# Nanobody variants against a WXG100 family protein

The nanobody covers a helical surface on its target, an actinomycete WXG100 family type VII secretion protein. Serines, asparagines and a threonine lie beside hydrophobic side chains and a lysine.

Target sequence: MAFKGADTDQLRQLASKLNNESSTINGIISQLNSAVSSVNWQGPDATRFKSDWTSTHVPALKNVASALSTASAAATKNASEQDSASG

Starting nanobody: QVQLVESGGGLVQAGGSLRLSCAASGRTFGIKNMGWYRQAPGKQRELVAAITSGGSTVYGDFVKGRFTISRGNAKNTVYLQMNSLSVEDTAVYYCAADNVDEEPEYLFLEETWQYWGQGTQVTVSS

Here is the predicted structure of the unmutated complex.
């Protein structure tokens, strides 16, 4: 069995997995946003938590989802380049 | 990865109309919300309008019924019909997209939106 620098089927499987996990994170964010919006909680602690949630934590989670999507695109690009090089 | 490209901006006389378009390309299957923001010189970027995958819409207070957001059949394209334009509407208009189902209050936060276009200039002259 000869290894051709990369197994393009495995690269495409990795790309698919990375994209799926990006979508999973977006779903988690949606569920948590709904939970934070619906909680019966008032006062200055609640205000601070909700501010931290919207301004810090949600963007951080969205950055992770975006990083996975970028990694997925890179894996796809490498698979395509290997196919072109191998003919 | 999602790329957004705006079109339809330009120069228009006060009282006139423009229709902006934004096309998404790339991995568009996951897009839930699309919207339009604007930024006038020296001001913060502010929500103009947003539309969810289910078709629900929100508008910034300054719109006052003059603008209508709509979404193409494939849901990868969003439009902004702008009527009764005034000089105060002069700004760069940005298309934005979000892969997360959001409560409406989140749509007003610039940080909510994951993908942004490069913007299209709208200039309203008197």
């Amino acid at each position: 069995m000869a290894f051709k620098g990369a197994d393009t089927d495995q690269l495409r499987q990795l790309a698919s997995k990375l994209n799926n996990e990006s979508s999973t994170i977006n779903g988690i964010i949606s569920q948590l946003n709904s939970a934070v919006s619906s909680v019966n909680w008032q006062g200055p602690d609640a205000t601070r938590f909700k501010s931290d949630w919207t301004s810090t934590h949600v963007p951080a989670l969205k950055n992770v989802a975006s990083a996975l999507s970028t990694a997925s695109a890179a894996a796809t690009k490498n698979a395509s380049e290997q196919d072109s090089a191998s003919g | 990865q999602v790329q957004l490209v705006e079109s339809g901006g330009g120069l228009v006389q006060a009282g006139g109309s423009l229709r902006l378009s934004c096309a998404a390309s790339g991995r568009t299957f996951g897009i839930k919300n699309m919207g339009w923001y604007r930024q006038a010189p020296g001001k913060q970027r502010e929500l103009v309008a947003a539309i969810t995958s289910g078709g629900s819409t929100v508008y910034g207070d300054f719109v006052k019924g003059r603008f209508t957001i709509s979404r193409g059949n494939a849901k990868n394209t969003v439009y902004l019909q702008m009527n009764s334009l005034s000089v105060e509407d002069t700004a760069v208009y940005y298309c934005a997209a979000d892969n997360v189902d959001e409560e409406p209050e989140y749509l007003f936060l610039e940080e909510t939106w994951q993908y942004w276009g490069q913007g299209t200039q709208v200039t309203v002259s008197s």

All structures and changes in binding come from computation, not experiment. Numbering runs sequentially along each chain rather than following an antibody scheme. Mutations are always in the binder, within its CDR3 loop unless noted, and each trial is compared with the working design, the best so far.

## Trial 1: V100P/E105A/L109F

Val100 rests against target Asn26, Ile29, Ser30 and Lys62, Glu105 grazes target Ser37, and Leu109 meets target Thr54. The predicted effect is strongly negative. No reliable complex emerges, possibly because proline distorts the loop at a central contact.

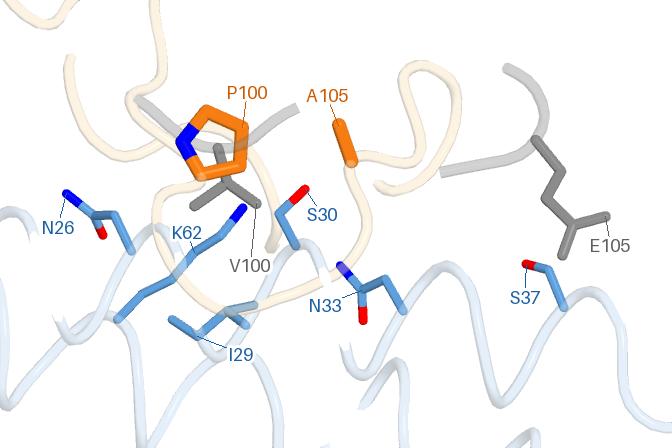
V100P/E105A overlaid on the earlier pose near target Ile29 and Ser37, with old side chains gray, new ones orange and target residues blue. Here and below, any dashes link polar atoms that lie close in one sampled model; only those that persist from model to model count as bonds in the text.

## Trial 2: N99Y/E102T/W113D

Asn99 brushes target Asn26, while Trp113 lacks a steady contact. Glu102 hydrogen-bonds to target Asn33 and forms a salt bridge with target Lys62. Predicted binding is much weaker. The variant cannot be placed confidently; losing the charge pair or tryptophan's support of the loop may be responsible.

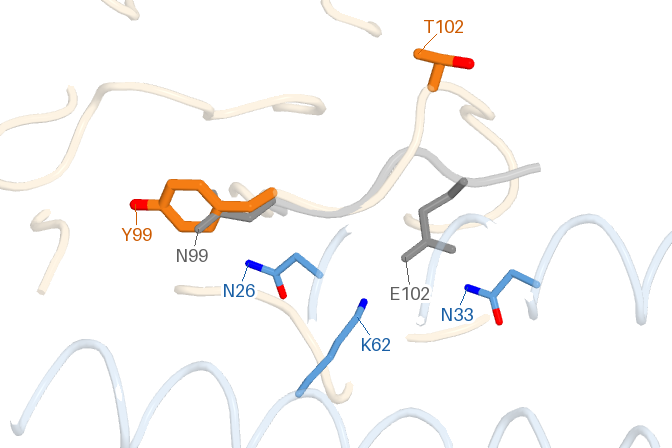
N99Y/E102T overlaid on the earlier pose beside target Asn26, Asn33 and Lys62.

## Trial 3: Y106Q/E111Q

Tyr106 lies against target Asn33, Trp53 and Thr54, and Glu111 against target Pro59. The pair is predicted to be beneficial and enters the working design. Gln106 keeps only Thr54 and Gln111 makes little contact, but binder Asn99 and Asp101 engage target Asn26, Ser30 and Asn33 more closely. With contacts both lost and gained, the cause is unclear.

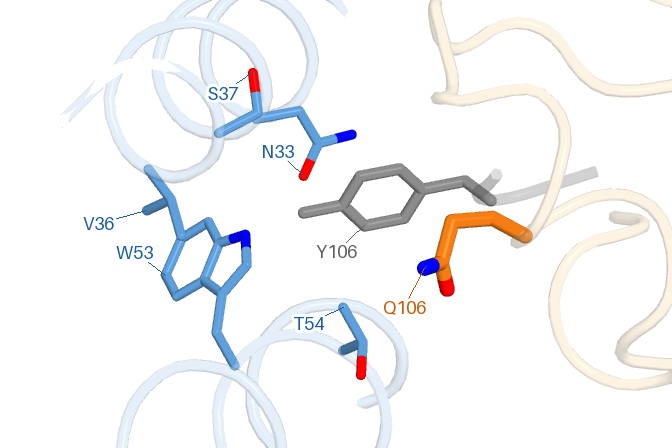
Y106Q beside target Asn33, Trp53 and Thr54.

## Trial 4: T112L/Q114E

Thr112 hydrogen-bonds through its backbone to target Lys62, which Gln114 touches while bonding to target Asn26. The change is predicted to be neutral and is not kept. In a shifted pose, Leu112 reaches target Val58 and Pro59 while Glu114 loses the Asn26 bond, so gains and losses may cancel.

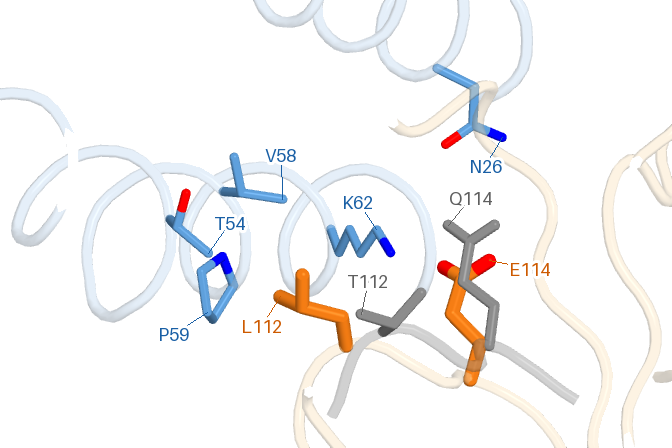
T112L/Q114E near target Asn26, Val58, Pro59 and Lys62.

## Trial 5: D98E/D101P/T112S

Asp98's carboxylate and Thr112's backbone hold target Lys62, and Asp101's backbone bonds to target Ser30 and Asn33. These mutations are predicted to impair binding severely. No dependable pose results. Proline may disturb the backbone bonds, and the longer glutamate may misalign the salt bridge.

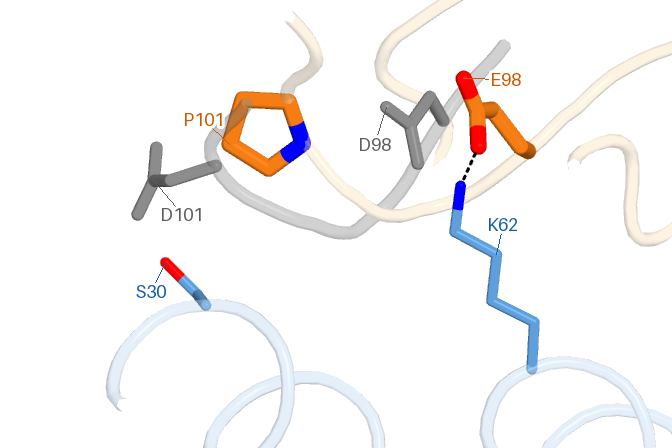
D101P and D98E with target Ser30 and Lys62.

## Trial 6: N99T/V100H/E103A

Asn99 contacts target Asn26, Val100 sits among target Asn26, Ile29 and Lys62, and Glu103 bonds to target Ser37. The variant greatly underperforms in silico. Its placement is uncertain, perhaps because histidine is too large and polar for valine's site.

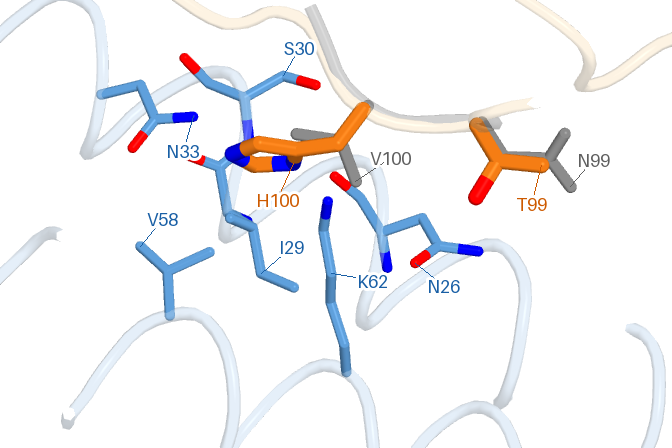
V100H and N99T overlaid on the earlier pose near target Asn26, Ile29 and Lys62.

## Trial 7: R27S/N99F/Y115V

Arg27, in CDR1, leans on target Asn19 and Asn99 on target Asn26, while Tyr115 skims target Ser69. Predicted binding is much stronger, and all three mutations are carried forward. Phe99 retains the Asn26 contact, Ser27 and Val115 scarcely engage the target, and binder Gln111 settles onto target Pro59. A broader packing surface or removal of a flexible arginine could help, but neither is isolated.

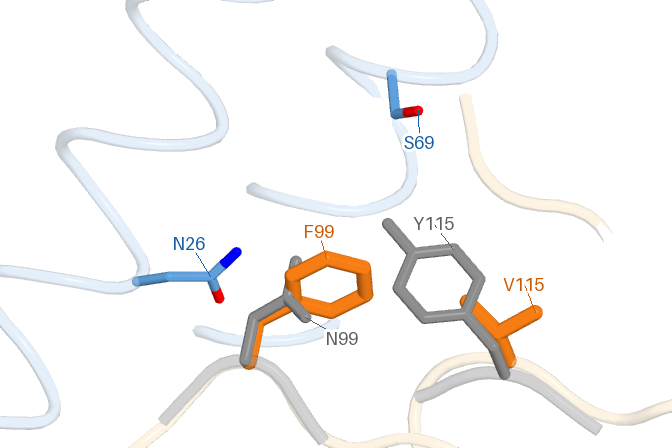
N99F/Y115V with target Asn26 and Ser69.

## Trial 8: S27R/Q106Y

Ser27 only just reaches target Asn19, and Gln106 touches target Thr54. Restoring the starting residues is predicted to be deleterious. Arg27 returns to Asn19, while Tyr106 contacts only Thr54. Either larger side chain may cost more to accommodate than it returns in this pose.

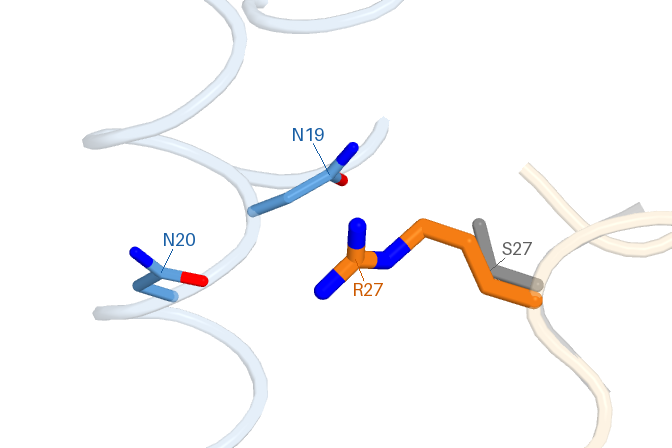
S27R beside target Asn19 and Asn20.

## Trial 9: D101Q/E103L/Q114Y

Asp101's backbone bonds to target Ser30 and Asn33, Glu103 to target Ser37, and Gln114 to target Asn26. Predicted binding is essentially unchanged, so the working design stands. Gln101 preserves the backbone bonds, suggesting tolerance of another side chain there. Leu103 and Tyr114 add packing against target Asn33 and Ala65 respectively, perhaps offset by binder Glu102 losing its Asn33 bond.

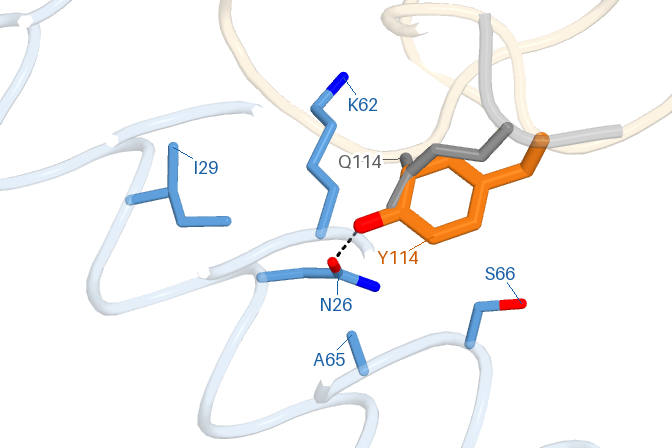
Q114Y near target Asn26, Lys62 and Ala65.

## Trial 10: K32Y/E102Y/E103D

Lys32, in CDR1, has no persistent target partner; Glu102 engages target Asn33 and Lys62, and Glu103 target Ser37. The combination is predicted to be highly deleterious. No convincing complex is modelled, plausibly because tyrosine cannot replace Glu102's salt bridge.

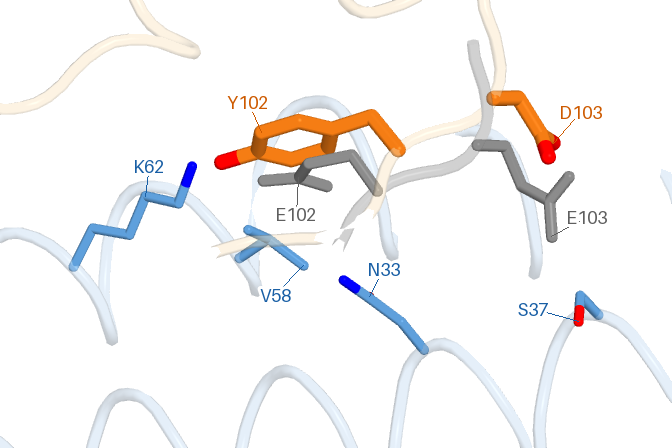
E102Y/E103D overlaid on the earlier pose near target Asn33, Ser37 and Lys62.

## Trial 11: E103P/Q106Y/T112L

Glu103 bonds to target Ser37, Gln106 touches target Thr54, and Thr112's backbone bonds to target Lys62. This variant outperforms in silico and becomes the working design.

The pose shifts. Pro103 lies against target Asn33 and Ser37, Tyr106 spans target Asn33, Trp53 and Thr54, and Leu112 covers target Val58 and Pro59 while keeping its backbone bond. Binder Glu105 now bonds to Ser37, and binder Gln111 to Thr54's backbone. Burying more nonpolar surface probably helps. Q106Y and T112L appeared earlier in variants that brought no gain, so their value may depend on their neighbours.

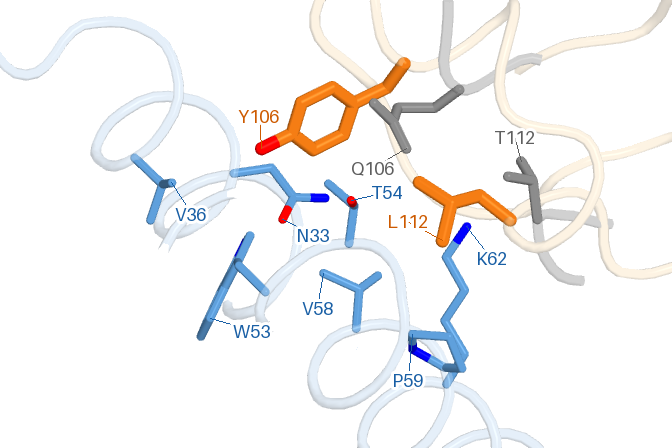
Q106Y/T112L with target Trp53, Thr54, Val58 and Pro59.

## Trial 12: E102F/P103D

Glu102 links target Asn33 and Lys62, while Pro103 contacts target Asn33 and Ser37. The predicted effect is sharply negative. Phe102 touches target Ile29, Asn33 and Lys62 without polar bonds, and Asp103 loses steady contact. Packing seems a poor substitute for the charge pair, although either mutation could be responsible.

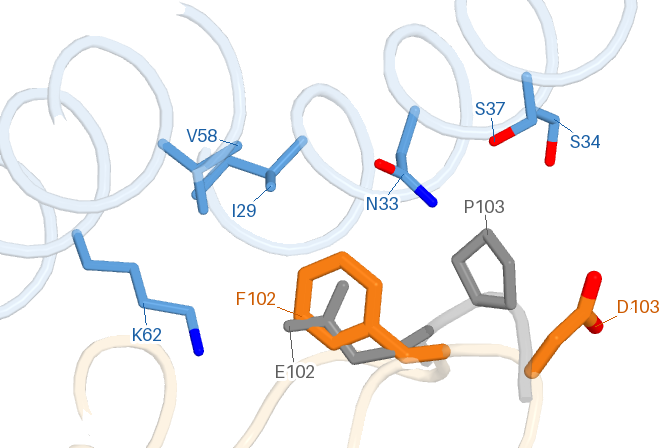
E102F/P103D near target Ile29, Asn33, Ser37 and Lys62.

## Trial 13: Y106V/Q111Y/L112W

Tyr106 covers target Asn33, Trp53 and Thr54, Gln111 bonds to Thr54's backbone, and Leu112 meets target Val58 and Pro59. Predicted binding is far weaker. Val106 disengages, Tyr111 rests on Pro59, and Trp112 contacts Thr54 and Val58. Binder Pro103 also loses its packing, suggesting that redistributing bulk unseats part of the loop.

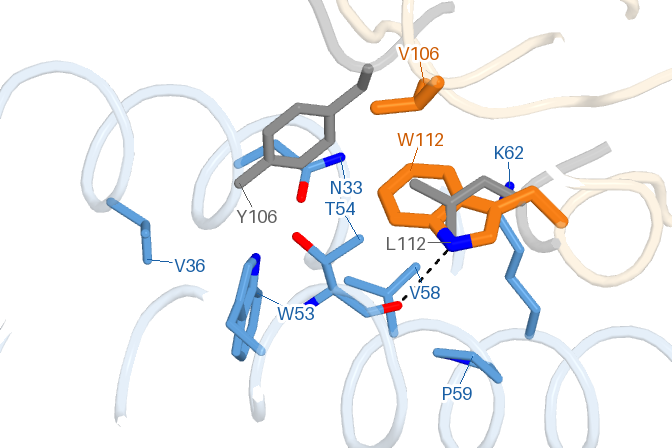
L112W and Y106V beside target Trp53, Thr54 and Val58.

## Trial 14: V100L/Q114D

Val100 nestles among target Asn26, Ile29, Ser30 and Lys62, and Gln114 touches that same lysine. The pair is predicted to impair binding greatly. Leu100 loses Ser30, while Asp114 gains a salt bridge to Lys62. The contacts hardly explain so large a drop; leucine may fit poorly, or another acid may crowd binder Asp98 and Glu102.

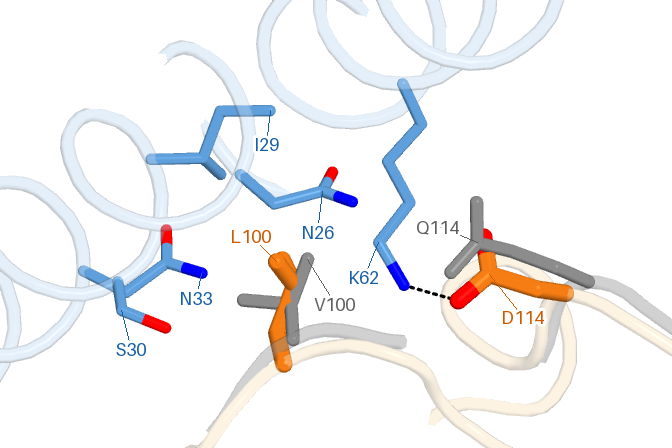
V100L/Q114D with target Ile29, Ser30 and Lys62.

## Trial 15: F99S/P103D/Q111V

Phe99 now only grazes target Asn26, Pro103 meets target Asn33 and Ser37, and Gln111 bonds to target Thr54's backbone. In silico, the variant underperforms by a wide margin. Ser99 remains peripheral, and Asp103 bonds to Ser37 in place of binder Glu105. Val111 forfeits the Thr54 bond and binder Tyr106 leaves target Trp53, losses that probably add up.

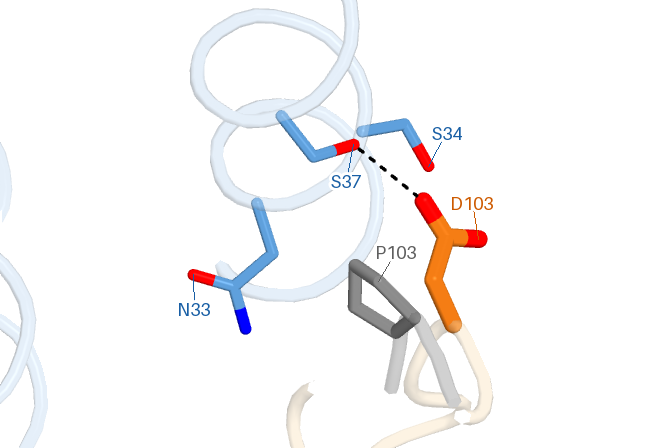
P103D beside target Asn33, Ser34 and Ser37.

## Trial 16: D98E/E102R/Y106F

Asp98 and Glu102 both pair with target Lys62, while Tyr106 contacts target Asn33, Trp53 and Thr54. The set is predicted to be strongly deleterious. No trustworthy pose is found, and repulsion between Arg102 and the lysine is a likely contributor.

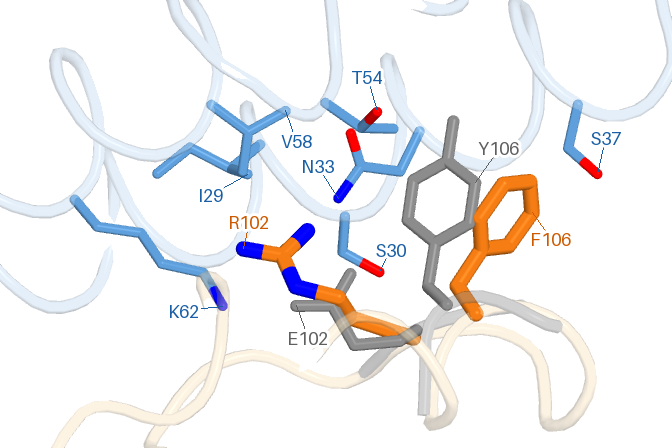
Y106F and E102R overlaid on the earlier pose near target Asn33, Thr54 and Lys62.

## What this target wants from a binder

The best design is that of trial 11, with far stronger predicted binding than the start. It carries R27S/N99F/E103P/E111Q/T112L/Y115V, and its interface is modelled with confidence.

Final sequence: QVQLVESGGGLVQAGGSLRLSCAASGSTFGIKNMGWYRQAPGKQRELVAAITSGGSTVYGDFVKGRFTISRGNAKNTVYLQMNSLSVEDTAVYYCAADFVDEPPEYLFLEQLWQVWGQGTQVTVSS

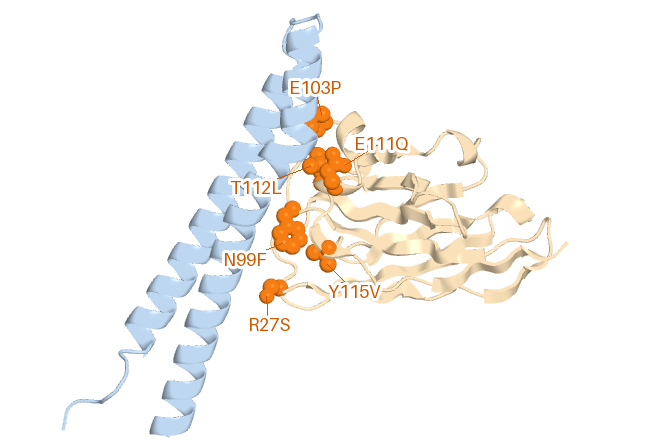
The final complex, with the target pale blue, the binder pale orange and side chains that differ from the start as orange spheres.

The predictions favor an interface carried by CDR3. Acidic Asp98 and Glu102 pair with target Lys62, and compact, hydrophobic Val100 fits beside target Ile29. Further packing comes from Pro103 at target Asn33 and Ser37, aromatic Tyr106 at target Trp53, and aliphatic Leu112 at target Val58 and Pro59. Hydrogen bonds from Asp101's backbone, Glu105 and the neutral amide of Gln111 complement it. Binder Ser27, Phe99 and Val115 are favored as a group despite little final contact.

The predictions disfavor variants that replace Val100, remove Glu102's negative charge, lengthen Asp98 or put aspartate at binder position 103. Because every mutation was tested alongside others, each single-position preference remains an inference.